# Shaping a nanobody against a mycobacterial hemophore-related protein

The starting design is a 123-residue nanobody modelled against a largely helical face of a hemophore-related protein from Mycobacteriaceae. All structures and binding effects here are computed predictions, not measurements.

Target: MRLKATTLVASGGLLLSMAAGAGTASAQDLAPLLNTTCTYPQVIGALTAQNPAAAGQLTASPSTVAIVQQYLVSPPTERQKMLSRLQTLPAAAQYVGLLLGVAATCNSF

Starting binder: EVQLVESGGGLVQPGRSLTLSCAASGFDLSFNIMGWYRQAPGKQRELVAAITLITTHYADSVKGRFTISRDNAKNSIYLQMNSLRPEDTALYYCAIKDLLKDFVGLEGQGIYWGQGTQVTVSS

Predicted structure:
């Protein structure tokens, strides 16, 4: 999970140059999540457009609504703590692509 | 290791006040739901109050009498209980729910409980 250490076969020049620093590259992969300026309604709008079932599950769960709302009002230092924890949880791997897609599009909502 | 230590329970007369405290260690409170539950003899455990960074919630039976608060510097939450009634007699538990584990589908793996502190309201 953590940066997919097994992805050493990705496009060559970058991976070869980063063999020793693979751990730090994972923080850069989540930069759209760290830097998002979207509001909660924008996030829900983008999520609904990308995956309506996930949007329904999120909004039906008070605890997941709370974590999203808290994240969006948190300063970058607190956001980074959460993203670092997210990267240590194998279960989170299935959601990273969805979250990055939402962060990339939520400004249009 | 997460530890939750409750204190402040006791025996009090109806109409009096108590403050319960819960000190948390081994855990960052920034991305959690924290709360107080209670269980009277022969009854199911019920939510009394919960607090996040931006919201509070109270059971209808305690609204206007109980106030939950948090002190992030001390890694603690509190329950101020005013106008206590005999019906408030119960073992009061502090609980923390790790919102990130719940978010990624690890329900039950992110809930931590204290040992409880007894509150008895009687003449």
């Amino acid at each position: 999970m953590r940066l997919k250490a097994t992805t050493l076969v990705a496009s060559g020049g970058l991976l070869l140059s980063m063999a020793a620093g693979a751990g730090t590259a994972s923080a850069q992969d989540l930069a759209p999540l760290l830097n998002t300026t979207c509001t909660y309604p924008q996030v829900i709008g983008a999520l609904t457009a990308q995956n309506p079932a996930a949007a329904g599950q999120l909004t039906a769960s008070p605890s997941t609504v709370a974590i999203v709302q808290q994240y969006l009002v948190s300063p970058p230092t607190e956001r980074q703590k959460m993203l670092s924890r997210l990267q240590t949880l194998p279960a989170a791997a299935q959601y990273v692509g969805l979250l990055l897609g939402v962060a990339a599009t939520c400004n249009s909502f | 290791e997460v530890q939750l230590v409750e204190s402040g329970g006791g025996l009090v007369q109806p109409g009096r006040s108590l403050t319960l405290s819960c000190a948390a260690s081994g855990f960052d409170l920034s991305f959690n739901i924290m709360g107080w539950y209670r269980q009277a003899p022969g009854k199911q455990r019920e939510l009394v109050a919960a607090i996040t960074l931006i919201t509070t919630h109270y059971a209808d039976s305690v609204k206007g009498r109980f106030t939950i608060s948090r002190d992030n510097a001390k890694n603690s939450i509190y329950l101020q209980m005013n106008s206590l009634r005999p019906e408030d007699t119960a073992l009061y538990y502090c609980a923390i729910k790790d919102l990130l584990k719940d978010f990624v589908g690890l329900e039950g793996q992110g809930i931590y409980w204290g040992q409880g502190t007894q509150v008895t309201v009687s003449s």

Numbering is sequential along each chain, without an antibody scheme. The binder's CDR3 lays L99, L100, F103 and V104 across a mostly hydrophobic target surface that includes I67, M82, L86 and Y95, while D98 forms a salt bridge with target R85. In CDR1, F31 reaches target M82 and its surroundings. CDR2 rests on target Q69 and Q70.

Each mutant is built on, and compared with, the best design so far, called the template.

## 1. L100→F and E107→P

L100→F with E107→P is expected to weaken binding. L100 lies against target M82, R85, L86 and L89, while E107 has no stable partner. The mutant cannot be placed reliably, so neither the larger ring nor proline's backbone restriction can be singled out.

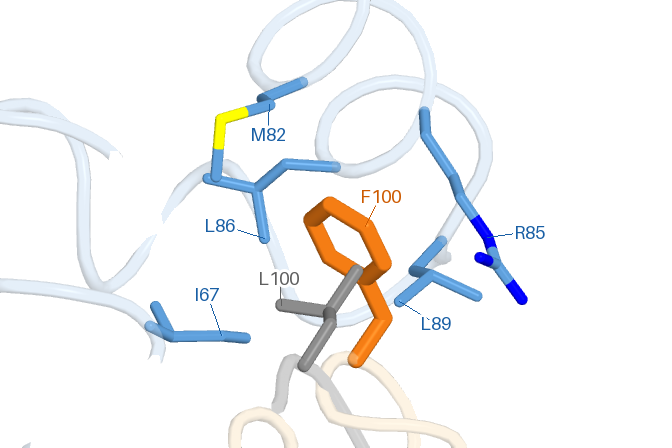
L100→F near target M82, R85 and L86, with the old side chain gray, the new one orange and target residues blue. These views use one predicted model apiece and draw its polar contacts as dashes; the text counts only contacts that most of the models share.

## 2. N32→S and I33→M

With N32→S and I33→M in place, predicted binding is about the same, and the template stays. Position 32 grazes target Q70 either way, and methionine loses isoleucine's contact with target S63. Contacts from F31 to target Y71 and from L100 to target L86 and L89 also vanish, at no apparent net cost.

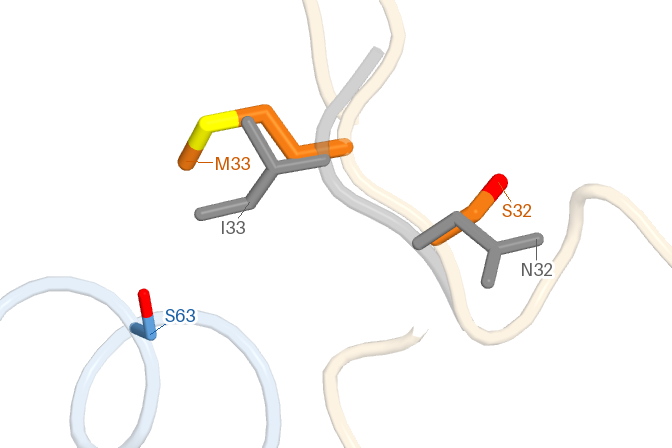
I33→M and N32→S with target S63.

## 3. L100→V and F103→L

The L100→V, F103→L mutant is predicted to underperform the template. F103 normally covers target T64, I67 and L99. No dependable pose emerges, but two smaller side chains may fill the hydrophobic surface less well.

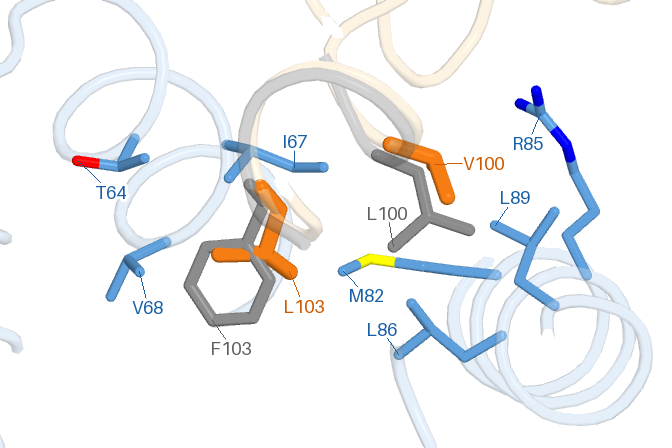
L100→V and F103→L near target T64, I67, M82 and L86.

## 4. I33→R and D102→A

I33→R with D102→A is expected to improve binding, and both enter the template. R33 brushes target P62 instead of packing against S63, and A102 gives up aspartate's hydrogen bond to that serine. These contacts do not explain the gain, though removing a carboxylate may lower the cost of shedding water.

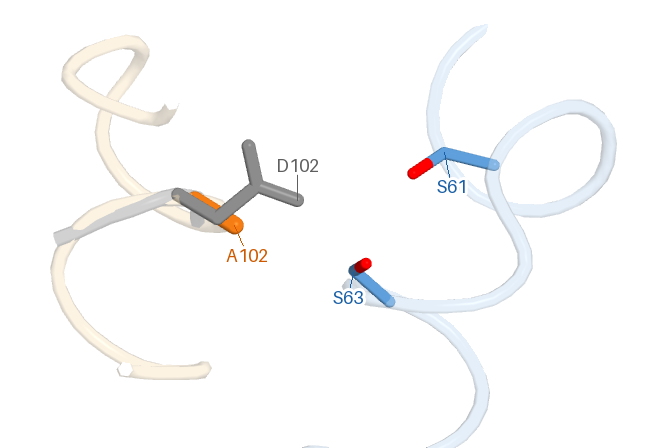
D102→A beside target S61 and S63.

## 5. S30→R and L106→T

With S30→R and L106→T, modelled binding is worse. They replace a serine hydrogen-bonded to target E78 and a leucine touching target A91. Arginine might seem a natural partner for glutamate, but no reliable structure supports that pairing.

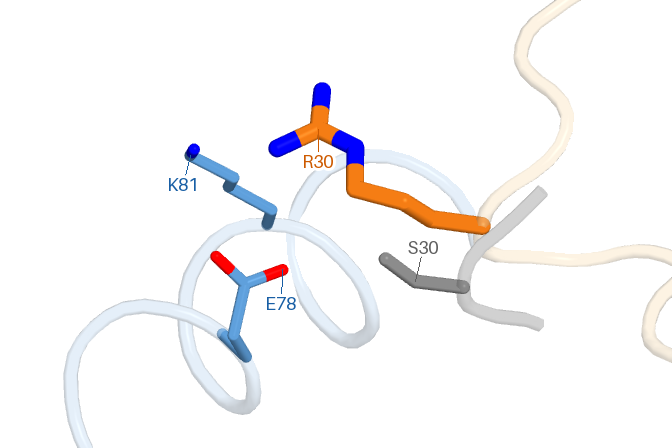
S30→R beside target E78 and K81.

## 6. S30→D and K97→E

The S30→D, K97→E mutant is predicted to outperform the template and replaces it. D30 trades the hydrogen bond to target E78 for a backbone hydrogen bond with target Q70. E97 retains lysine's hydrogen bond to target S63. The gain has no clear structural cause: D30 sits near the like charge of target E78, and L100 loses target L86 and L89.

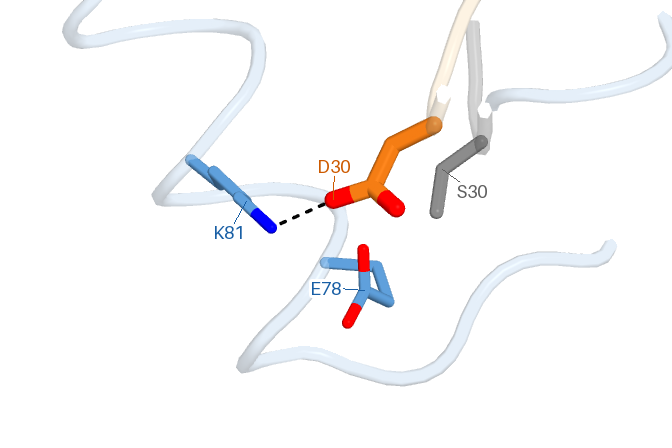
S30→D beside target E78 and K81.

## 7. E97→T and V104→Y

E97→T with V104→Y is expected to weaken binding greatly. In the template, V104 nestles against target A91, A92 and Y95. The mutant's placement is uncertain; tyrosine may be too large there, or threonine too short to reach target S63.

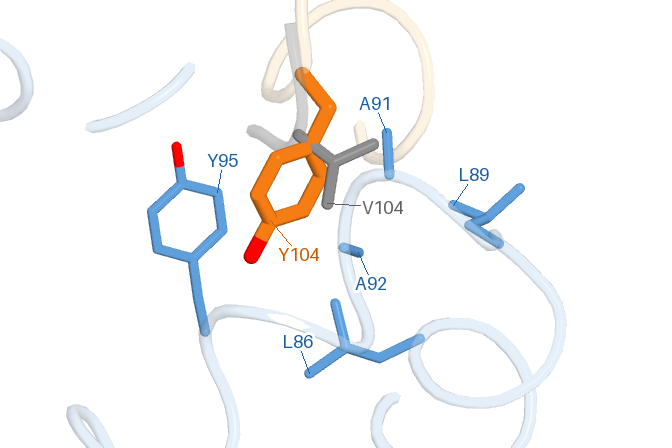
V104→Y near target A91, A92 and Y95.

## 8. L53→K and L100→F

With L53→K and L100→F, predicted binding improves, and both are kept. K53 still leans on target Q70. F100 retains target I67, M82 and R85 and adds L86, suggesting that the ring fills this patch better.

Elsewhere, R33, T52 and K101 gain target S63, A66 and L89 respectively, while F31 loses target I67. Mutant 1 also carried F100, so its setback may reflect the proline or the different template.

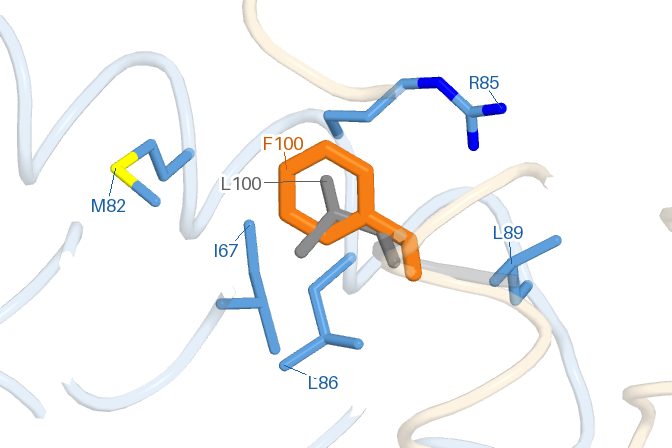
L100→F among target I67, M82, R85 and L86.

## 9. L99→H and F100→Q

The L99→H, F100→Q mutant is predicted to fall far below the template. Binder L99 had covered target S63 and I67, next to F100. No trustworthy pose remains, plausibly because polar groups are costly to bury against this hydrophobic patch.

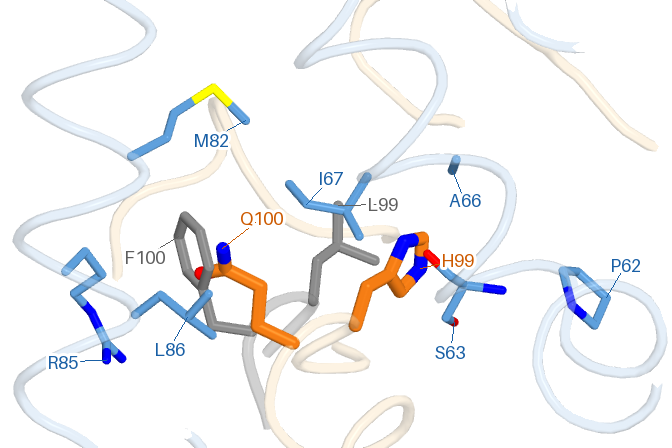
F100→Q and L99→H, laid onto the earlier design's pose, near target S63, I67 and M82.

## 10. I54→H and F100→I

I54→H with F100→I is expected to weaken binding. H54 keeps target Q70 but exchanges Q69 for V73. I100 no longer reaches target M82, and R33 and T52 lose their packing. The shorter side chain at 100 may contribute, though its effect is not isolated.

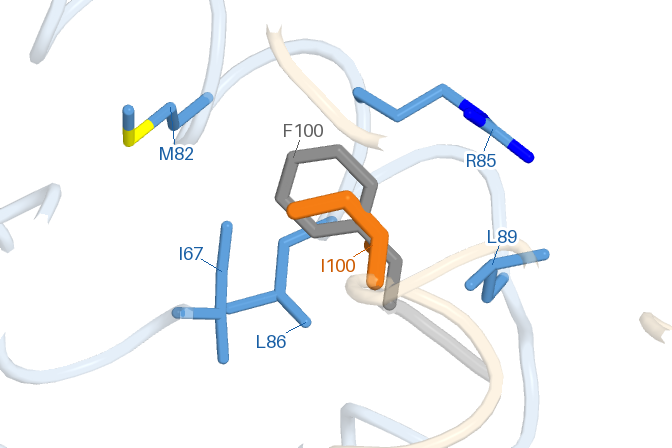
F100→I among target I67, M82, R85 and L86.

## 11. T55→G and I111→L

With T55→G and I111→L, computed binding is better, making this the new template. T55 only skimmed target A66 and Q69, and neither new residue holds a steady contact. However, R33 gains target P62 and I54 gains target A66. The benefit may be indirect, perhaps with glycine letting CDR2 settle closer.

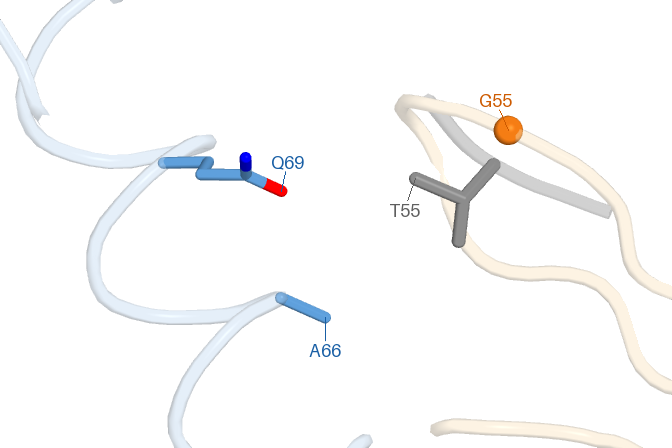
T55→G beside target A66 and Q69.

## 12. F100→L and Q109→E

The F100→L, Q109→E mutant is predicted to trail the template. Leucine loses target M82, while position 109 has no lasting contact either way. R33 loses its packing and I54 loses target A66. A new salt bridge from D30 to target K81 apparently does not compensate.

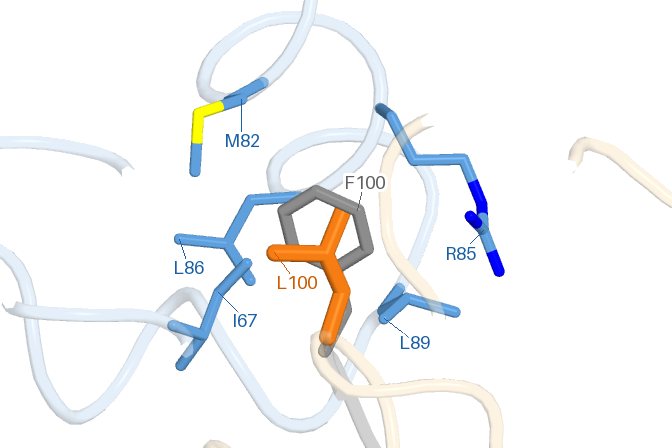
F100→L among target I67, M82, R85 and L86.

## 13. R33→Y and F100→Y

R33→Y with F100→Y is expected to weaken binding sharply. Without a credible pose, the cause is open: a hydroxyl at 100 may suit the hydrophobic patch poorly, or a rigid ring at 33 may crowd target P62 and S63, where arginine lay.

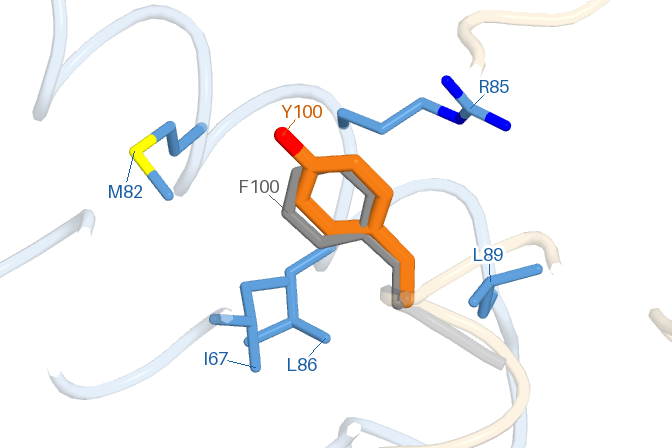
F100→Y among target I67, M82, R85 and L86.

## 14. K53→D and I54→S

With K53→D and I54→S, predicted binding is far worse. The old pair covered target A66, Q69 and Q70. The new arrangement is unresolved, but short polar side chains probably supply too little packing surface.

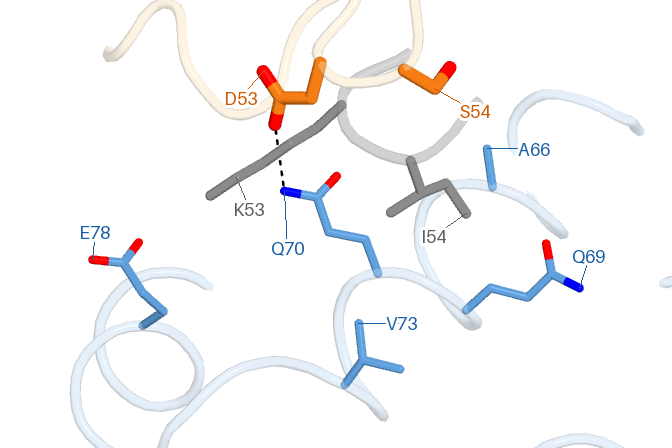
I54→S and K53→D near target A66, Q69, Q70 and E78.

## 15. R33→M and F100→L

The R33→M, F100→L mutant is predicted to underperform the template by a wide margin. M33 touches target S63 but not P62. As in mutant 12, L100 misses target M82 and D30 pairs with target K81. The steeper drop here suggests that arginine at 33 matters, although the two mutants also differ at 109.

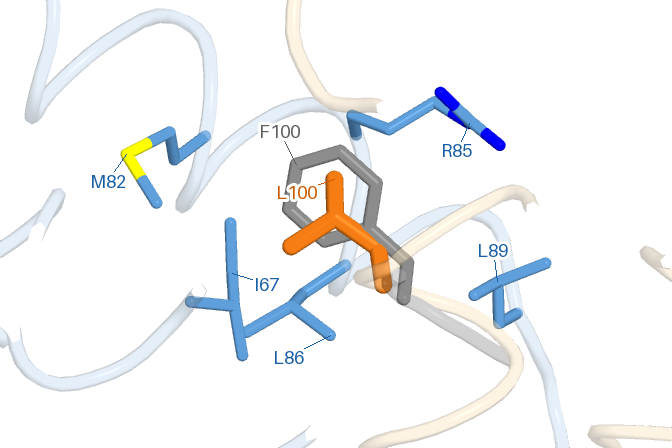
F100→L near target I67, M82, R85 and L86.

## 16. F31→L and K101→G

F31→L with K101→G is expected to weaken binding severely. F31 had rested on target M82, and K101 on target L89. No pose is convincing; reduced packing and a more flexible CDR3 are both possible causes.

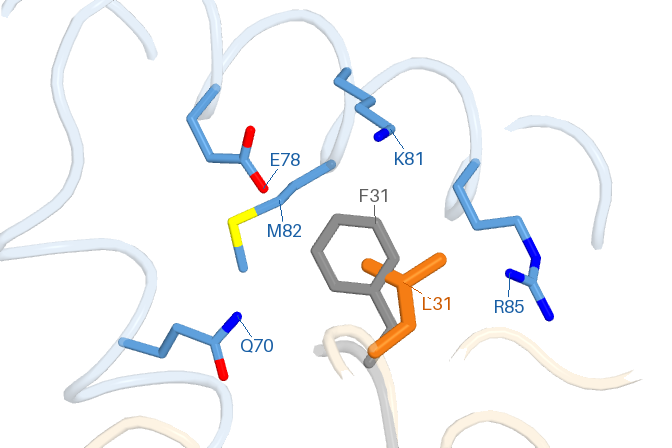
F31→L, laid onto the earlier design's pose, near target Q70, E78 and M82.

## 17. F31→R and E97→Q

With F31→R and E97→Q, modelled binding is much poorer. The binder's position is again uncertain. Glutamine could in principle still hydrogen-bond to target S63, so replacing the ring beside target M82 with a charge seems the likelier cause.

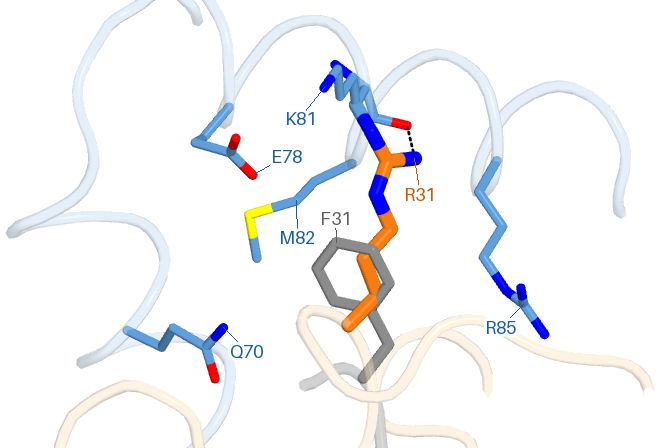
F31→R near target E78, K81, M82 and R85.

## 18. T52→V and I54→S

The T52→V, I54→S mutant is predicted to bind less well than the template. V52 preserves the contact with target A66, whereas S54 loses target A66, Q69 and Q70. This points to the missing isoleucine as the probable cost.

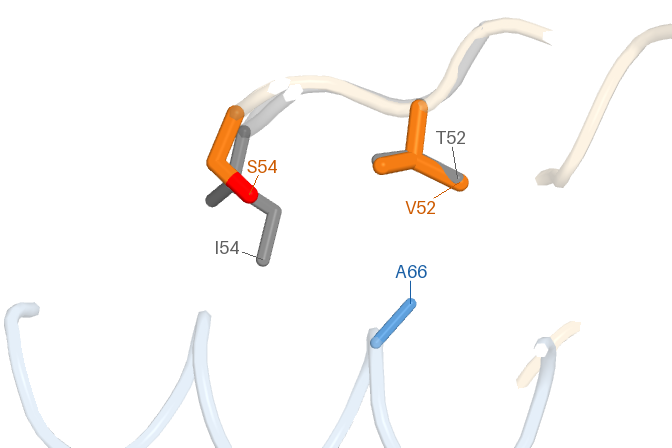
I54→S and T52→V beside target A66, with the old binder laid onto the new pose.

## The final design

Mutant 11 is the best overall, with a confidently modelled interface and far better predicted binding than the start. It carries S30→D, I33→R, L53→K, T55→G, K97→E, L100→F, D102→A and I111→L.

Final binder: EVQLVESGGGLVQPGRSLTLSCAASGFDLDFNRMGWYRQAPGKQRELVAAITKIGTHYADSVKGRFTISRDNAKNSIYLQMNSLRPEDTALYYCAIEDLFKAFVGLEGQGLYWGQGTQVTVSS

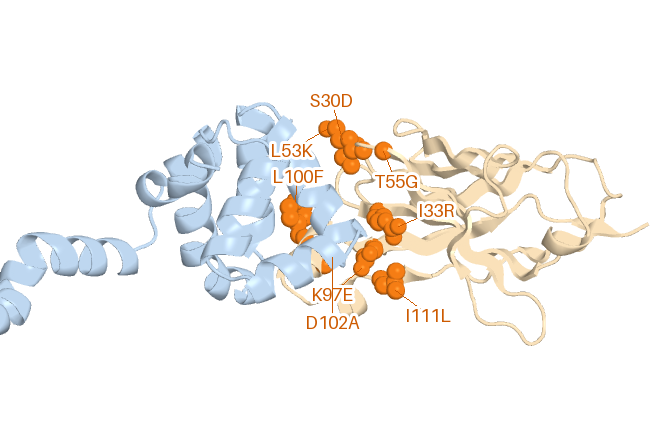
The final complex, with the target pale blue, the binder pale orange and side chains that differ from the start as orange spheres.

## What this target wants

The predictions favor a hydrophobic CDR3 core: phenylalanine at 100 spanning target I67, M82, R85 and L86, flanked by L99, F103 and a compact V104. Around it, they favor aromatic F31 on target M82, arginine at 33 along target P62 and S63, and isoleucine at 54 over target A66, Q69 and Q70. D30, E97 and D98 supply polar links to target Q70, S63 and R85 respectively.

Because mutations came in pairs, individual preferences remain inferences. The predictions argue against smaller or more polar residues at binder positions 31, 54, 99, 100 and 103, against extra bulk at 104, and against trading close hydrophobic packing for a salt bridge at the rim.